# Side-chain changes in a minibinder against FliW

The target is the flagellar assembly factor FliW from Paenibacillus.

Target sequence: MIISTSIWGDIEVNEKEVYRFEKGIPGFEETIEFVLLDQNEAPFYYLQSLQQKELSFVLVDPFIFYPEYEFELPDSETEELEIGSNLVVRSILTLHEQVENSTINLLAPLVFNPDNRQAKQVILHQTTYQTKHPLQPTKEDETIRSKEGE

Starting binder: NEDEVEPLEERVFRYRDPDGDEQVLIMTTYRRRRPNGIRIFPEERGSRGVEVSEESKEVVRRRTIASLRRALEEYGSPLLENV

All structures and effects on binding are a prediction model's presumably reasonable guesses, not measurements.

## 1. I38L+S67V+E81D

This variant is predicted to bind about as well as the start, which remains the working design until a variant improves on it. Leu38 keeps the backbone hydrogen bond to target Leu73 and still rests against Thr78, but loses the packing on Leu73. Val67 gives up serine's contact with target Phe44, and Asp81 has no steady partner.

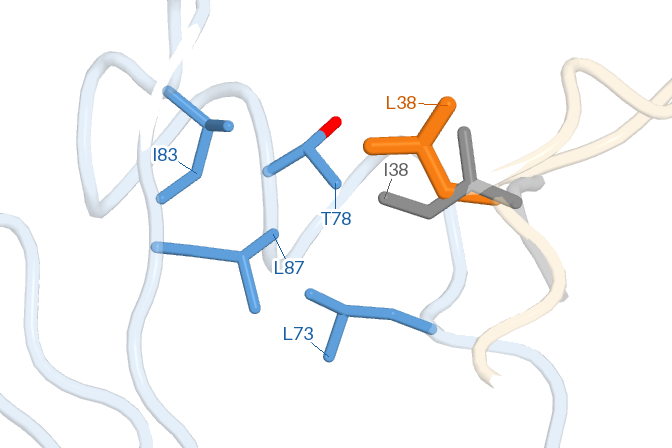
I38L near target Leu73, Thr78 and Leu87, with the old side chain gray, the new one orange and target residues blue. Here and below, any dashes link polar atoms that lie close in one sampled model; the discussion ignores those that don't recur across predictions.

## 2. L80A

L80A is predicted to be tolerated. Neither leucine nor alanine at this loop position holds a lasting contact with FliW here, which probably explains the indifference.

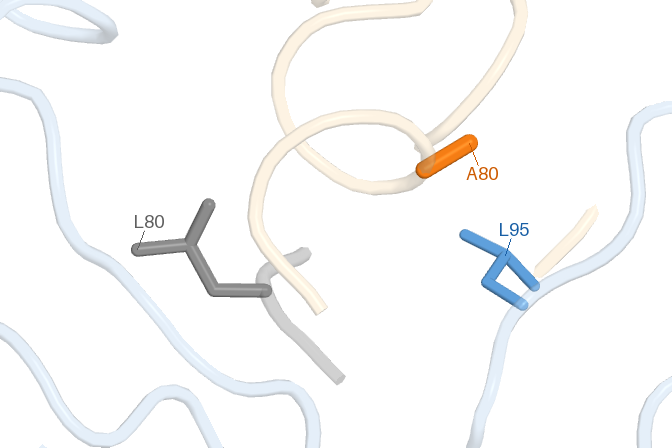
L80A near target Leu95, with the old binder overlaid on the new pose.

## 3. R39L+I40R+P42A

The modelled interaction gets much weaker with these third-strand changes. Leu39 loses the salt bridge to target Glu70. Arg40 pairs with target Glu72, but gives up isoleucine's backbone bond to Phe71 and its packing against Phe71 and Leu87. Ala42 only grazes target Phe63. The binder shifts and loses its links to target Asp75, perhaps because a charge suits the hydrophobic site of Ile40 poorly.

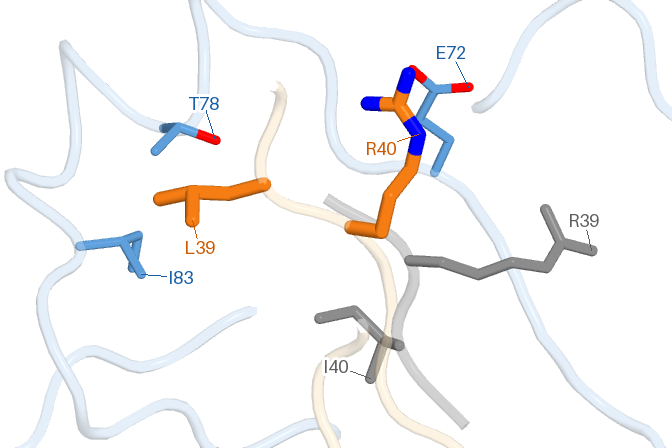
I40R and R39L near target Glu72, Thr78 and Ile83, with the old binder overlaid on the new pose.

## 4. E9N+F41Y+L79V

This combination is a poorer predicted binder. On the first strand, Asn9 trades a salt bridge with target Arg90 for a hydrogen bond to the backbone of target Leu87. Tyr41 lies against target Glu70 as phenylalanine does, and Val79 gains contact with target Phe57. The lost charge pair is a plausible cause, though it is not isolated.

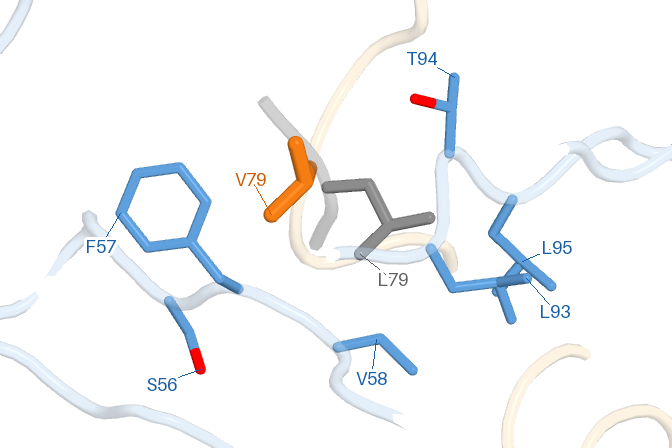
L79V among target Phe57, Val58 and Leu95.

## 5. E81I

Predicted binding is essentially unchanged by E81I. Glutamate in this loop only brushes target Thr94, whereas isoleucine settles against target Leu55 and Ser56. The added packing brings no evident benefit.

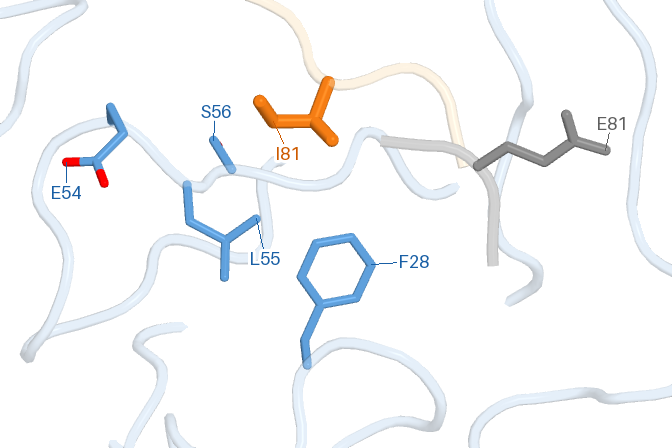
E81I near target Leu55 and Ser56, with the old binder overlaid on the new pose.

## 6. R39F+I40N+P42W

These changes are predicted to be damaging. Phe39 touches target Glu70 but cannot form arginine's salt bridge. Asn40 leaves target Phe71 and Leu87 for Phe63, and Trp42 moves to target Ile64. Binder Ile38 now takes over the backbone bond to target Phe71, suggesting that the third strand slips out of register as the pose shifts.

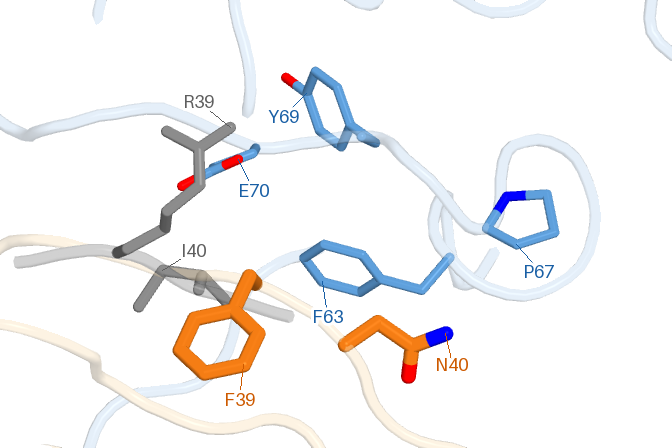
I40N and R39F near target Phe63 and Glu70, with the old binder overlaid on the new pose.

## 7. L8T+G37P+T64V

This variant is predicted to bind far more weakly. Thr8 and Val64 keep their predecessors' partners, and Pro37 presses on target Glu72 and Pro74. Nearby, binder Arg33 and Asn36 lose their bonds to target Asp75, and Arg34 leaves target Glu72. A rigid proline may distort the entry to the third strand, although the other changes could contribute.

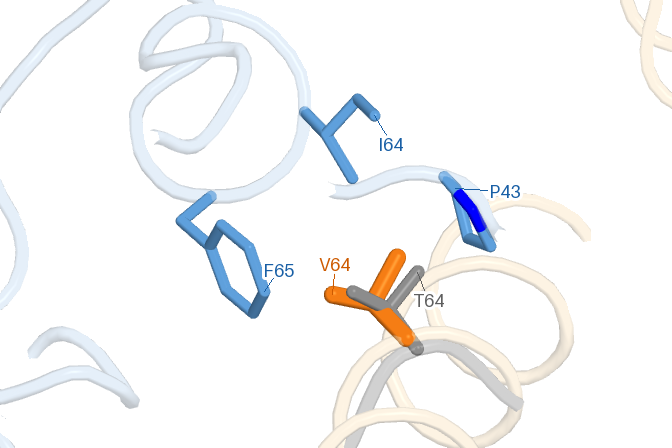
T64V beside target Pro43, Ile64 and Phe65.

## 8. M27S+T29V+E81N

The modelled interaction stays about the same. On the second strand, the small Ser27 loses most of methionine's contact with target Phe63 and Ile64, while Val29 stays against Phe63. Asn81 only skims the target.

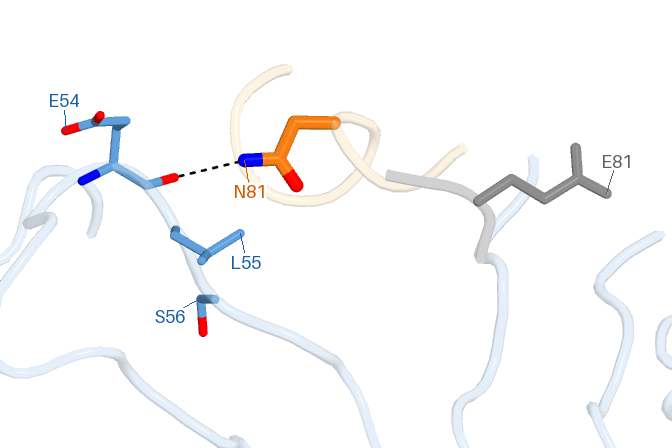
E81N near target Glu54, Leu55 and Ser56, with the old binder overlaid on the new pose.

## 9. I40Y+F41K+R61W

The result is a far poorer predicted binder. In the working design, Ile40 meets target Phe71 and Leu87, Phe41 meets target Glu70, and helix residue Arg61 meets target Ile64 and Phe65. The variant cannot be placed reliably on FliW, so no new contacts can explain the drop.

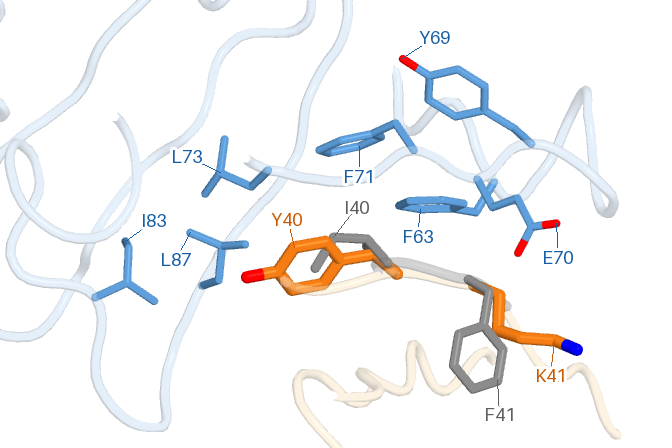
I40Y and F41K with target Glu70, Phe71 and Leu87.

## 10. G37T

G37T is predicted to be neutral. Where glycine makes only glancing contact, threonine hydrogen-bonds to target Glu72 and lies along Leu73 and Pro74. Binder Arg34 loses its own contact with Glu72, possibly cancelling the gain.

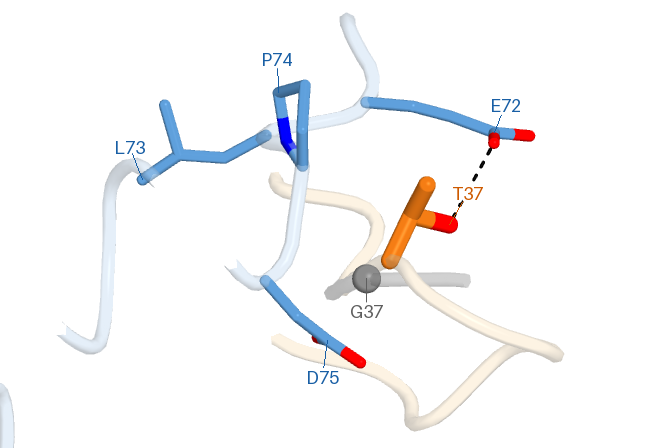
G37T beside target Glu72, Leu73 and Pro74.

## 11. I40Y

With I40Y alone, the design is predicted to bind more weakly. Tyrosine keeps isoleucine's contacts with target Phe71 and Leu87 and also reaches Leu73. However, binder Ile38 loses its packing on that leucine, and Arg39 and Phe41 lose theirs on target Glu70. The larger ring seems to fit at its neighbours' expense.

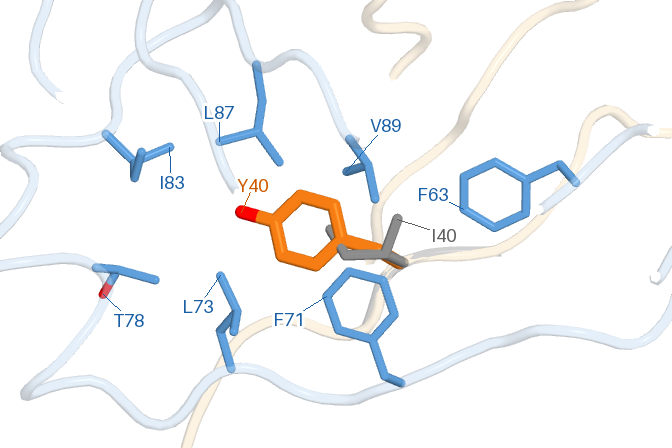
I40Y among target Phe71, Leu73 and Leu87.

## 12. T29V

T29V is predicted to bind more tightly and becomes the working design. Both side chains sit against target Phe63, but valine replaces a hydroxyl with a methyl, which probably suits the aromatic ring and the strand better. Binder Arg11 also gains contacts with target Pro43 and Tyr45, while the helix loses some packing. In variant 8, the accompanying changes may mask this benefit.

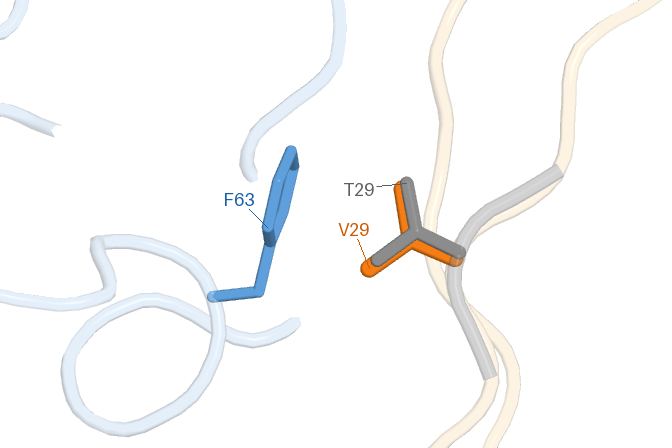
T29V beside target Phe63.

## 13. G37A

The modelled interaction gets weaker with G37A. The backbone hydrogen bond at this position moves from target Glu72 to Asp75. Binder Arg34 exchanges packing on Glu72 for a salt bridge, and Arg11 leaves target Pro43. These mixed shifts offer no clear explanation, nor does size, since threonine is tolerated in variant 10.

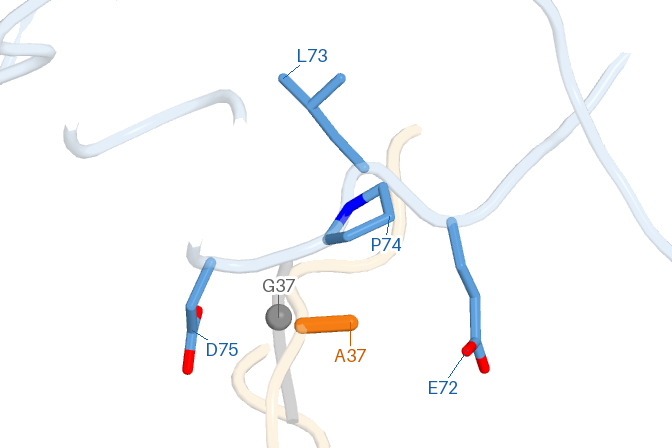
G37A beside target Glu72 and Asp75.

## 14. E9L

E9L is predicted to be severely damaging. Glu9 forms a salt bridge with target Arg90, despite lying near the like-charged target Asp61. Leucine finds no steady partner, and the binder shifts. Together with variant 4, this suggests that the charge pair helps to anchor the first strand.

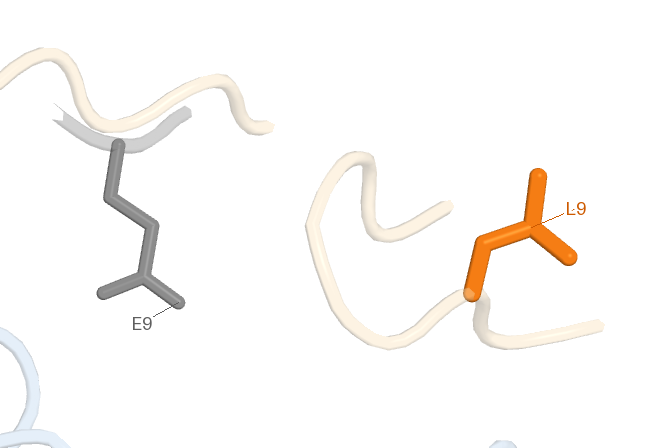
E9L with the old binder overlaid on the new pose and no target residue near enough to draw.

## 15. F13W+R39W+Y75F

This set makes a poorer predicted binder. Trp13 stays on target Ile64, and Phe75 adds target Ile7 to the existing contact with Trp8. Trp39 spreads over target Glu70, Phe71 and Glu72, with a hydrogen bond replacing the salt bridge to Glu70. Binder Arg34 and Ile65 lose packing, so the added bulk may unsettle the fit, but no single change can be blamed.

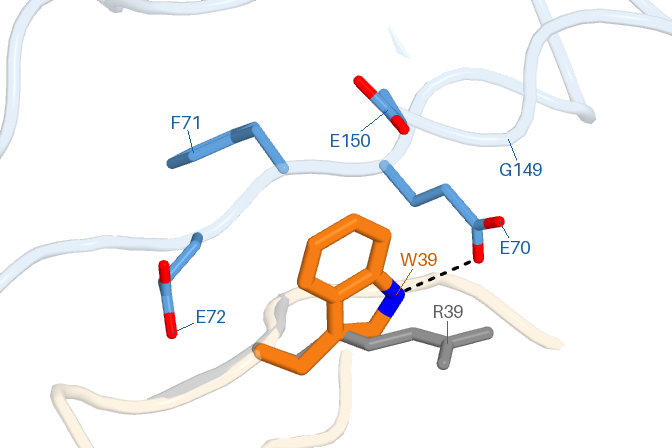
R39W beside target Glu70, Phe71 and Glu72.

## 16. R34H+P42K+V50E

Together these changes are predicted to be advantageous, and all enter the working design. His34 adds a hydrogen bond to target Glu72, which arginine only leans on. Lys42 keeps proline's contacts with target Phe63 and Pro67 and bonds to the Phe63 backbone. Loop position 50 has no steady contact either way. The new hydrogen bonds may help, but neither is tested alone.

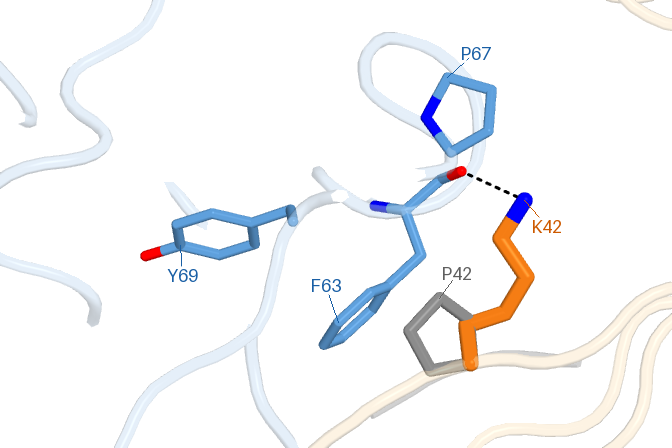
P42K beside target Phe63, Pro67 and Tyr69.

## 17. H34R+R39L+R62Q

Predicted binding hardly moves. Arg34 loses the hydrogen bond to target Glu72, and Leu39 keeps its packing but loses the salt bridges to target Glu70 and Glu72. Position 62 still only grazes target Gln136. These polar links therefore look dispensable here, which argues against R39L as the main problem in variant 3.

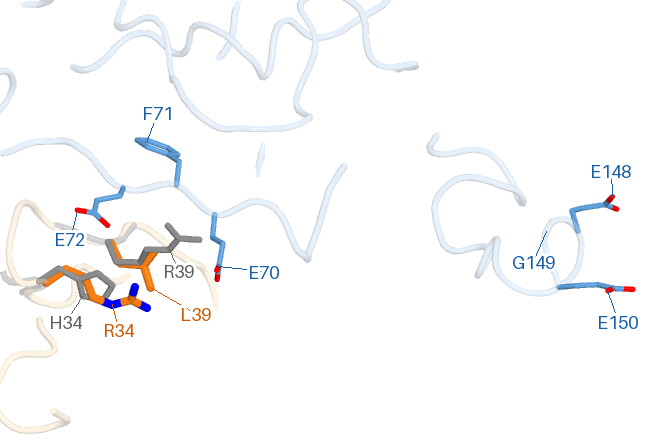
R39L and H34R near target Glu70, Phe71 and Glu72.

## 18. G37A+K42P+S47E

The modelled interaction gets stronger, making this the working design. Ala37 rests on target Glu72 and makes a backbone hydrogen bond to target Asp75, where glycine makes little contact. Pro42 keeps lysine's packing without its hydrogen bond, and position 47 has no steady partner. Binder Arg61 gains a bond to the backbone of target Phe65. Since G37A alone is unfavorable in variant 13, its effect may depend on context, or the other changes may outweigh it.

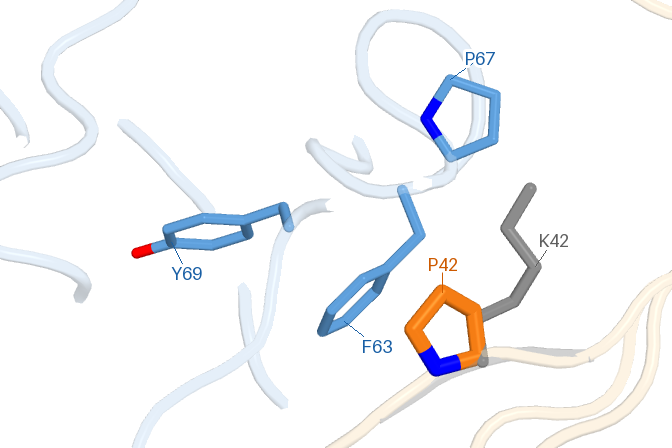
K42P beside target Phe63, Pro67 and Tyr69.

## 19. R62G

R62G is predicted to be tolerated, without being carried forward. This helix arginine only brushes target Gln136, so there is apparently little contact for glycine to lose.

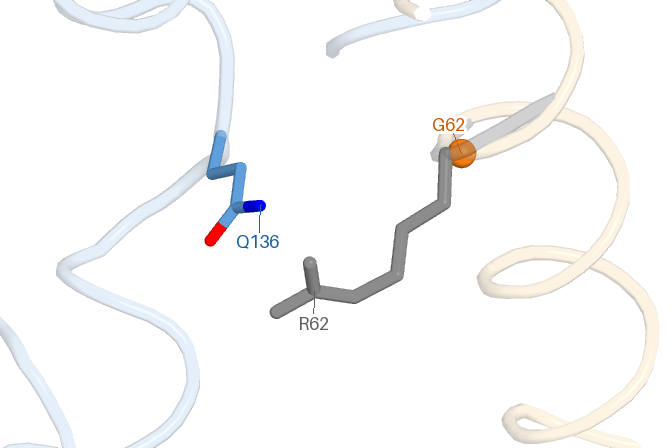
R62G near target Gln136.

## The resulting design

The best design overall is variant 18, which carries T29V+R34H+G37A+S47E+V50E. It is predicted to bind much more tightly than the start, with a confidently modelled interface.

Final binder: NEDEVEPLEERVFRYRDPDGDEQVLIMTVYRRRHPNAIRIFPEERGERGEEVSEESKEVVRRRTIASLRRALEEYGSPLLENV

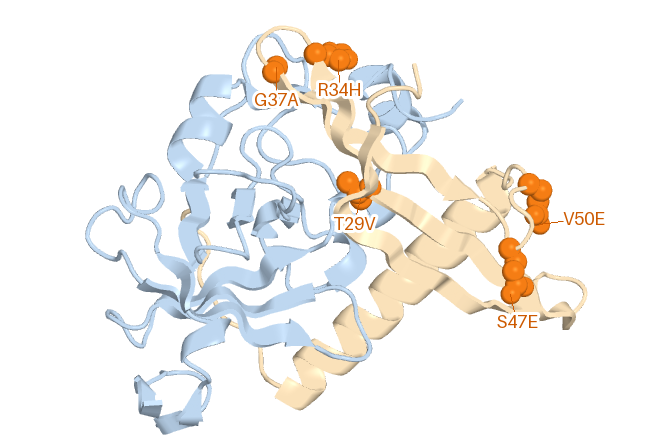
The final complex, with FliW pale blue, the binder pale orange and side chains that differ from the start as orange spheres.

## What FliW wants from a binder

The predictions favor backbone pairing of binder Asn36, Ile38 and Ile40 with target Asp75, Leu73 and Phe71. Position 40 does best with a medium-sized hydrophobic side chain against target Phe71 and Leu87. They also favor an acid at position 9 facing target Arg90, and valine over threonine at position 29 against target Phe63. The binder helix adds packing through Thr64, Ile65 and Leu68, though none is tested alone.

Positions 62, 80 and 81 appear permissive, and position 39 can do without its charge. Position 37 is harder to call, with alanine faring differently in different settings. The predictions argue against removing the charge at 9 or putting tyrosine at 40. Polar residues at 40, proline at 37 and tryptophan at 13 or 39 also look risky, on the evidence of combined changes only.